User: Which surface of the target does this 70-residue minibinder cover? The target is a PadR N-terminal domain-containing transcription regulator from Candidatus Bathyarchaeota.

Target sequence: MECTGSAELYLDQLIKRLIINLLDIHLLRILQKKPLWGYKIKKFIETTYGIKIRHSILYPTLNELEKNGFLDSQKKTKSGRVRKVYKITEKGKKYIESYYYILNDQIHNKDLI

Starting binder: GELEMYDRIWDVLVFLQRLIREGSPEDREEAKRILKEMKKALREEKKVAEKPEVVEDLLDKVDDLLKEAQ

The predicted pose of the binder on its target:
């Protein structure tokens, strides 16, 4: 058995698992701050969490969120470049509220403790 | 598929970024040359891409790397 990981390495792995497994929530949280396009979303995730999120994971997730009404998108041309800018909807904001409610219940877990 | 191809192109851009940051001056100039060729190719890819917004992400990365290499 290999016991070479530090507490810092374990925490880094945990953070990566939480972000990747809850990517839809974290995308909504990012976009709640400001509408962004894919490149800016990728940079934010990388600089904030140290995760290099692949386009093959990012875009299907964004598309599913848009399909379900949690995001809207609009093509905008700025400085001669067309960008697909994603924006959180009111439904998306309510979805984040539900996530916080569930998370708070799990943290205080009165029924299981 | 198309997204997996763009992920491989992104991996090349990450490699070029390392050359710019950690390489010799000759490596930096070569990386700049490759980036300019990639920019031309990505502009053509955007015209036929199913998801041109993803090609825009690649072009954004190229532009940032060209600025970093100056």

Advisor: The binder's first and third helices cover a basic, partly aromatic surface. It includes the target's helical residues Tyr39, His55 and Tyr59, Arg54 in a loop, and Arg81, Arg83 and Lys84 on a strand. All structures and binding effects here are computed estimates that would need confirming by experiment.

User: Each trial alters the template, the best binder so far. Is predicted binding preserved, improved or reduced following Trp10 to Met?

Advisor: Greatly reduced. In the first helix, Trp10 rests against the target's Tyr39, Lys42 and His55. With Met, no reliable bound arrangement emerges, perhaps because a slim, flexible chain cannot replace the broad indole ring.

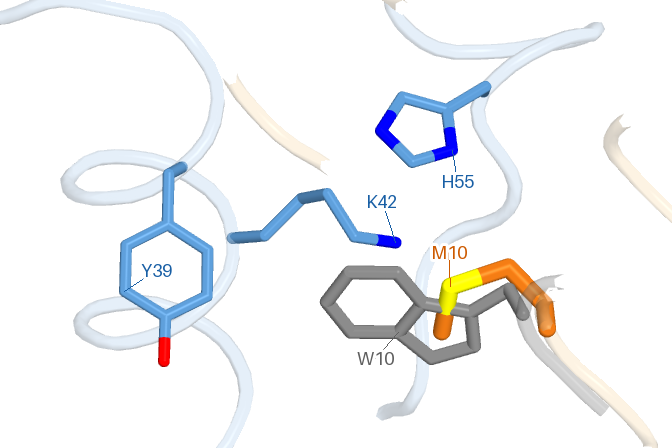
Trp10 to Met, overlaid on the template's pose near target Tyr39, Lys42 and His55, with the old side chain gray, the new one orange and target residues blue. Throughout, dashed lines are the polar contacts of just the one model drawn; the discussion ignores those that don't recur across predictions.

User: Any predicted binding penalty from Asp11 to Arg?

Advisor: Yes, a large one. Asp11 forms a salt bridge with the target's Arg54. Reversing its charge probably turns attraction into repulsion, and the binder's placement becomes uncertain.

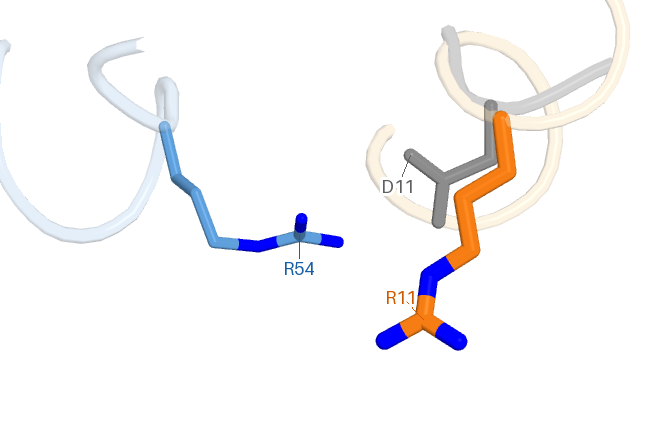
Asp11 to Arg, overlaid on the template's pose near target Arg54.

User: What's the modelled binding outcome of Trp10 to Tyr?

Advisor: A large reduction, with no dependable docking geometry. Tyr is aromatic, so together with Met it suggests that the site around the target's Lys42 and His55 needs the size and shape of Trp.

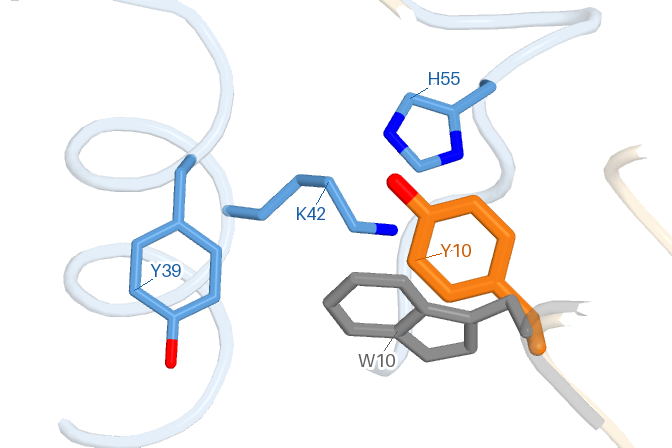
Trp10 to Tyr, overlaid on the template's pose near target Tyr39, Lys42 and His55.

User: Is binding expected to be worse or better with Asp57 to Met?

Advisor: Far worse. From the third helix, Asp57 sits against the target's Gly38 and hydrogen-bonds to His55, Tyr59 and the Tyr39 backbone. Met is a poor substitute for those polar interactions, which may explain why no convincing complex forms.

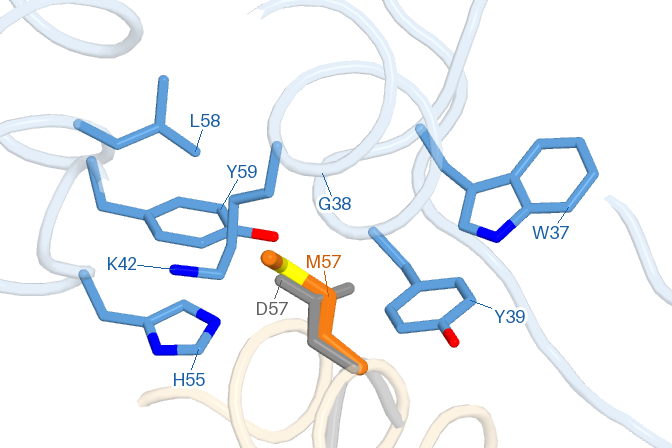
Asp57 to Met, overlaid on the template's pose near target Gly38, Tyr39, His55 and Tyr59.

User: Is the Glu53 to Tyr variant predicted to strengthen or weaken binding?

Advisor: Predicted to strengthen it. Glu53 lies against the target's Tyr59 and Lys84, forming a salt bridge with the lysine. Tyr gives up that bridge but touches both residues, and its ring plausibly covers them better. The binder's Asp7 also gains a hydrogen bond to target His55. Tyr53 joins the template.

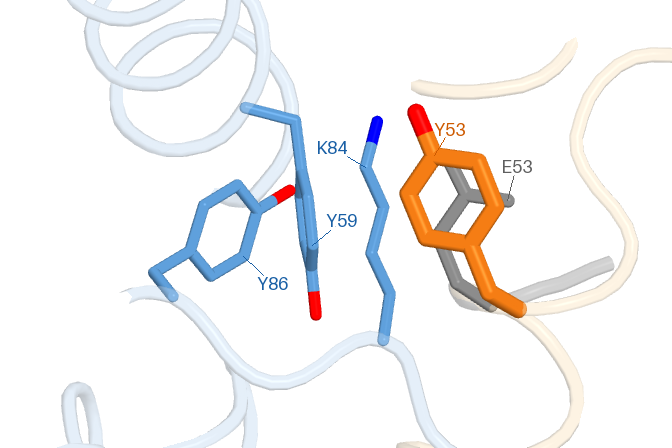
Glu53 to Tyr beside target Tyr59, Lys84 and Tyr86.

User: Would Asp57 to Asn make this a weaker binder in the predictions?

Advisor: Yes, much weaker. Asp57 hydrogen-bonds to the target's Tyr59 and the Tyr39 backbone, whereas the Asn variant has no trustworthy placement. Their shapes are similar, so the negative charge probably matters.

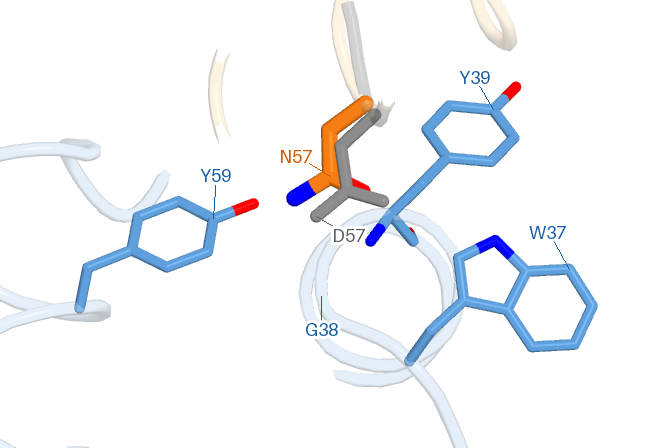
Asp57 to Asn, overlaid on the template's pose near target Gly38, Tyr39 and Tyr59.

User: Does Val14 to Asn preserve, improve or reduce computed binding?

Advisor: It improves it. Both residues only graze the target's Lys52 from the first helix, and the binder's Asp7 loses its hydrogen bond to target His55. An amide may suit a lysine neighbor, but the contacts don't explain the gain. Asn14 is carried forward.

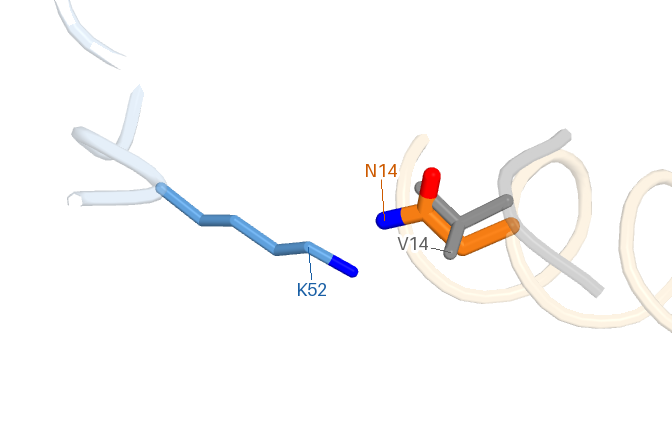
Val14 to Asn beside target Lys52.

User: Is there an expected binding penalty from Lys61 to Met?

Advisor: None; it's a bonus. Both side chains lean on the target's Tyr39, but Met plausibly offers a better nonpolar partner while removing positive charge near a basic surface. Elsewhere, the binder's Leu3 gains contact with target His55 and Tyr59, while its Val54 and Asp57 lose interactions with His55. Met61 enters the template.

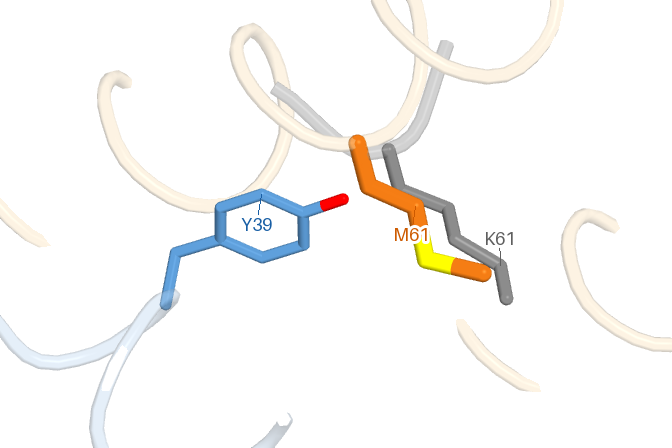
Lys61 to Met beside target Tyr39.

User: What's the predicted binding outcome of Glu56 to Gln?

Advisor: A reduction. Glu56, in the third helix, forms a salt bridge with the target's Arg81 and a hydrogen bond to the Val82 backbone. Gln touches both residues but makes neither bond. Other contacts shift too, so the cause is uncertain.

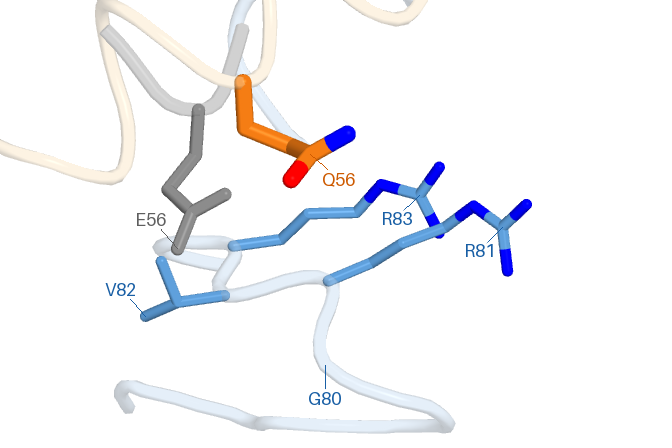
Glu56 to Gln beside target Arg81, Val82 and Arg83.

User: Is modelled binding worse or better with Glu56 to Asp?

Advisor: Neither; about the same. The shorter acid still touches the target's Arg81 and bonds to the Val82 backbone. It loses the salt bridge, which suggests that this pairing is dispensable. Glu56 stays.

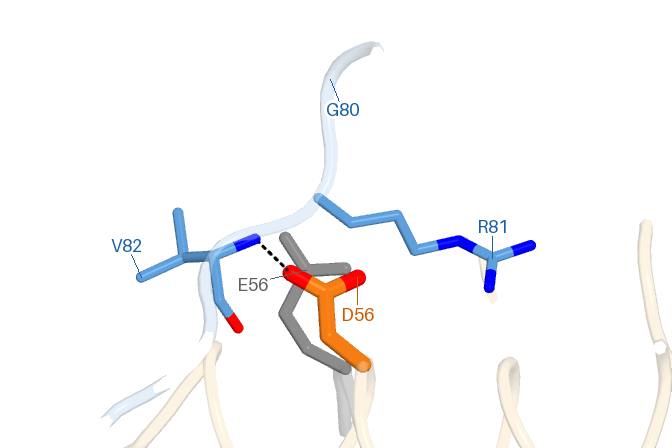
Glu56 to Asp beside target Gly80, Arg81 and Val82.

User: Is Val54 to Tyr predicted to strengthen or weaken binding?

Advisor: To weaken it. Val54 nestles against the target's Tyr59. Tyr keeps that contact and adds a hydrogen bond to target Asn63, but the binder's neighboring Tyr53 leaves target Tyr59. The extra bulk may disturb the local fit.

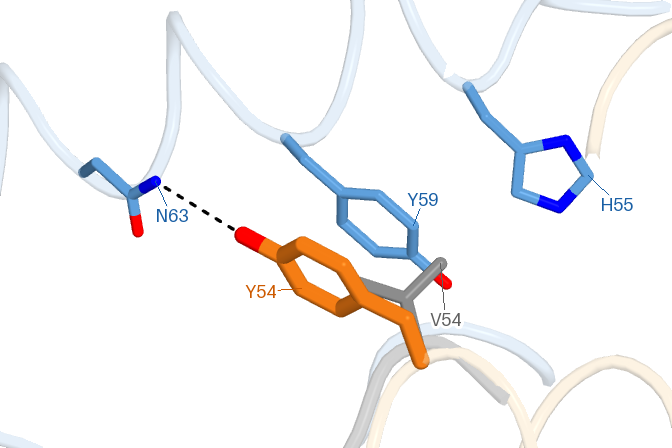
Val54 to Tyr beside target His55, Tyr59 and Asn63.

User: Might Arg8 to Lys make it a weaker binder?

Advisor: Not weaker, just equivalent in the predictions. Neither side chain makes lasting contact with the target, and the charge is unchanged. The template keeps Arg8.

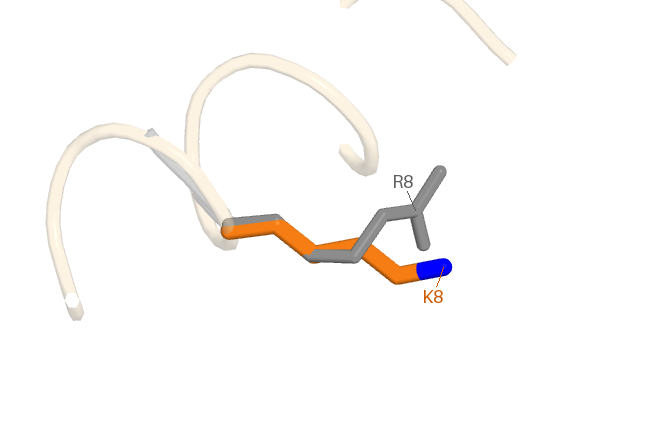
Arg8 to Lys, with no target residue close enough to draw.

User: Is expected binding preserved, improved or reduced following Val54 to Ile?

Advisor: Preserved. Ile meets the target's Tyr59 as Val does, so a slightly larger branched side chain seems to fit without adding anything. Val54 remains.

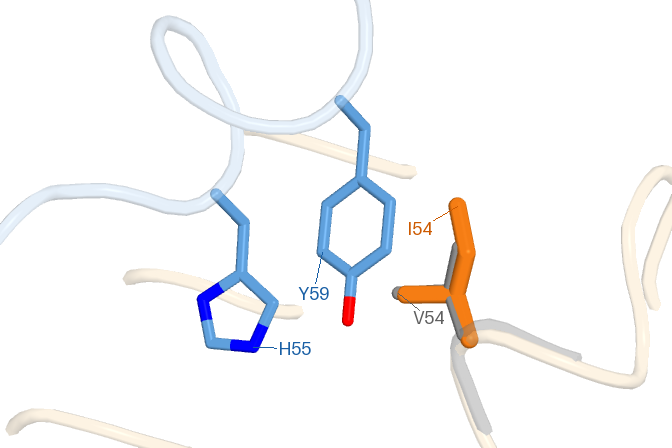
Val54 to Ile beside target His55 and Tyr59.

User: Any computed binding penalty from Asp57 to Asn on the current template?

Advisor: Yes, a large one again. This time Asn has a modelled position, touching the target's Gly38 and Tyr39 and hydrogen-bonding to Tyr59. It lacks the bond Asp makes to the Gly38 backbone. Backbone NH groups at the start of a helix often favor a carboxylate, which could explain the results with both Asn and Met.

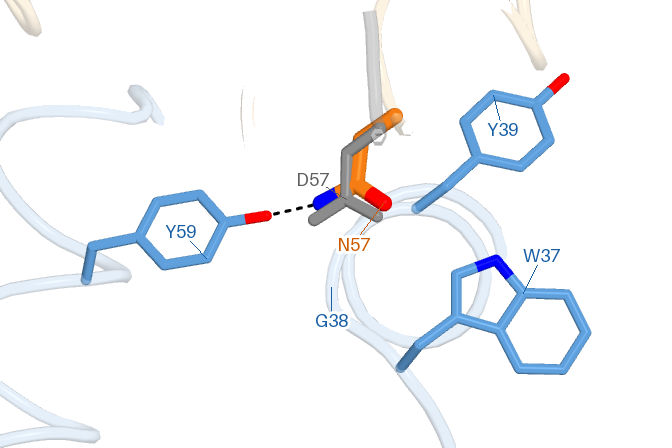
Asp57 to Asn beside target Gly38, Tyr39 and Tyr59.

User: What's the expected binding outcome of Val54 to Ala?

Advisor: A large reduction. Ala still touches the target's Tyr59, but the binder's Tyr53 loses contact with that ring, and its Glu56 leaves target Val82. Ala appears too small to support this region, just as Tyr appears too large.

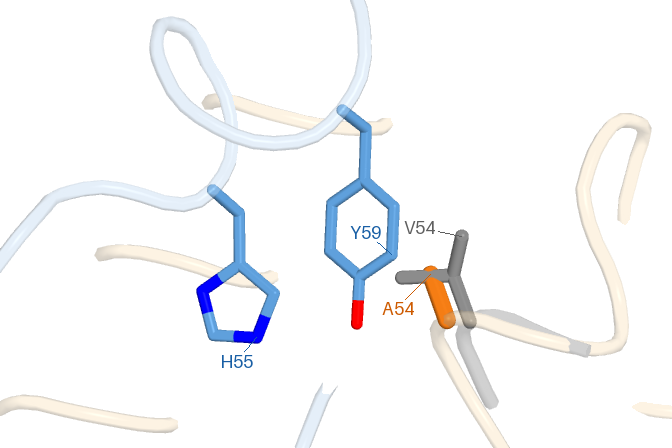
Val54 to Ala beside target His55 and Tyr59.

User: Is predicted binding worse or better with Glu56 to Arg?

Advisor: Worse. Arg replaces the salt bridge with a positive charge close to the target's Arg81 and Arg83, so repulsion is a likely cause. The binder's Asp60 also loses its bridge to Arg81.

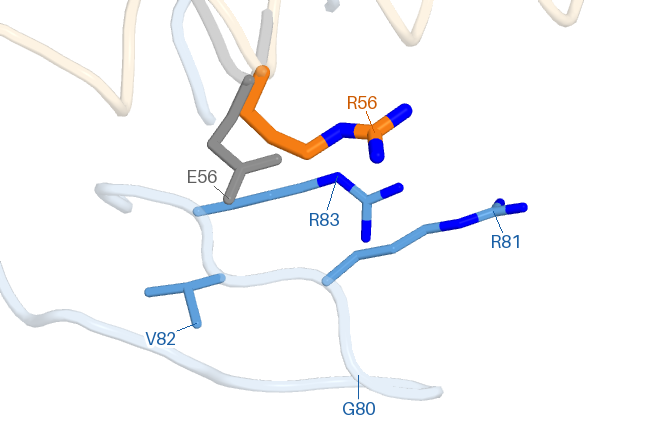
Glu56 to Arg beside target Arg81, Val82 and Arg83.

User: Is the Glu56 to Ala variant expected to strengthen or weaken binding?

Advisor: Neither; predicted binding stays about the same. Ala touches the target's Arg81 but gives up both the salt bridge and the Val82 backbone bond. Neither seems essential, so their loss alone cannot explain the Gln result. The template retains Glu56.

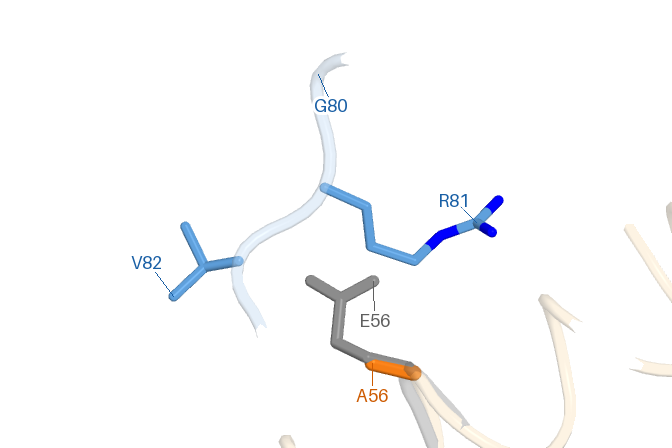
Glu56 to Ala beside target Gly80, Arg81 and Val82.

User: Does Asp7 to His make this a weaker binder in the models?

Advisor: Yes, far weaker. Asp7 forms a salt bridge with the target's Arg54 and hydrogen-bonds to His55 and Ser56, including their backbones. A bulkier, mostly neutral His probably cannot reproduce this network, and no reliable complex emerges.

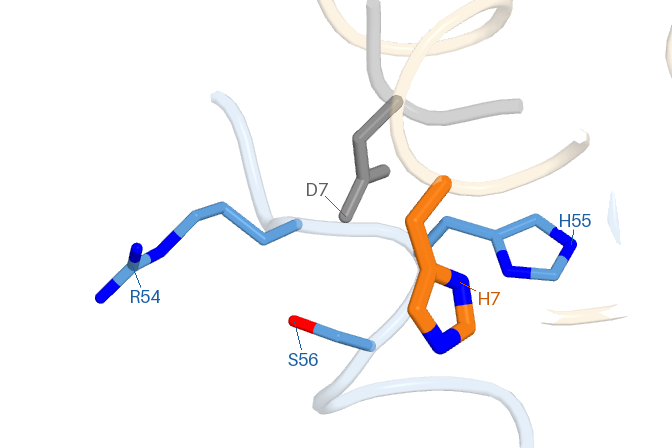
Asp7 to His, overlaid on the template's pose near target Arg54, His55 and Ser56.

User: Is predicted binding preserved, improved or reduced following Leu3 to Asp?

Advisor: Sharply reduced. Leu3, near the start of the first helix, covers the target's His55, Ser56, Tyr59 and Pro60. Asp retains only His55, and a new hydrogen bond there apparently cannot repay the lost nonpolar packing.

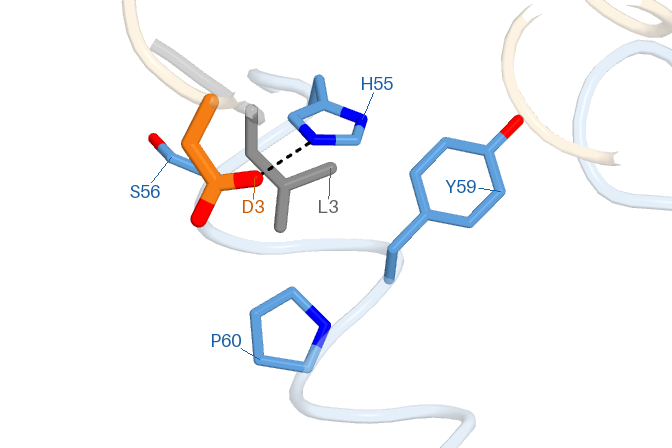
Leu3 to Asp beside target His55, Ser56, Tyr59 and Pro60.

User: Which design comes out best overall?

Advisor: The template carrying Glu53 to Tyr, Val14 to Asn and Lys61 to Met. It is predicted to bind far better than the starting design, with a confidently modelled interface in which its Asn14 now hydrogen-bonds to target Lys52.

Final binder: GELEMYDRIWDVLNFLQRLIREGSPEDREEAKRILKEMKKALREEKKVAEKPYVVEDLLDMVDDLLKEAQ

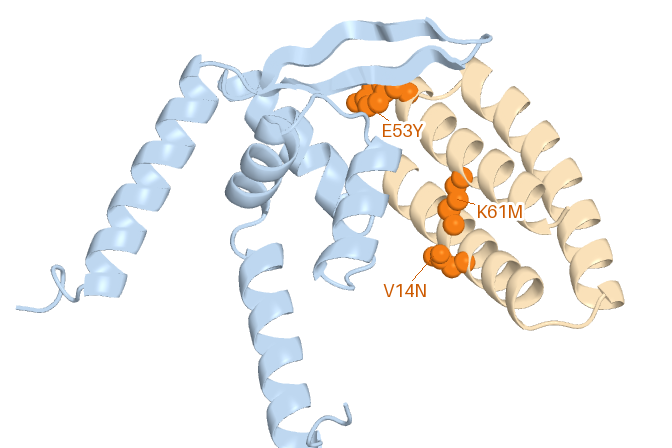
The final complex, with the target pale blue, the binder pale orange and the side chains that differ from the start as orange spheres.

User: So what does this target want from a binder?

Advisor: The predictions favor precisely placed acids alongside well-fitted nonpolar side chains. On the binder's first helix, they favor Asp7 and Asp11 facing the target's Arg54, Trp10 against its Lys42 and His55, Leu3 over its Tyr59 and Pro60, and Asn14 near its Lys52.

On the third helix, they favor Asp57 at the target's Gly38 and Tyr39, Tyr53 with Val or Ile at 54 against its Tyr59, and Met61 on its Tyr39. The binder's Asp60, Asp63 and Asp64 also pair with basic target residues, though no trial tests them. Binder position 56 accepts Glu, Asp or Ala, and position 8 accepts Arg or Lys.

The substitutions to avoid in the binder, by these predictions, are replacing Asp7 or Asp57, shrinking Trp10, putting an acid at 3, Arg at 11, Arg or Gln at 56, and a very small or bulky residue at 54.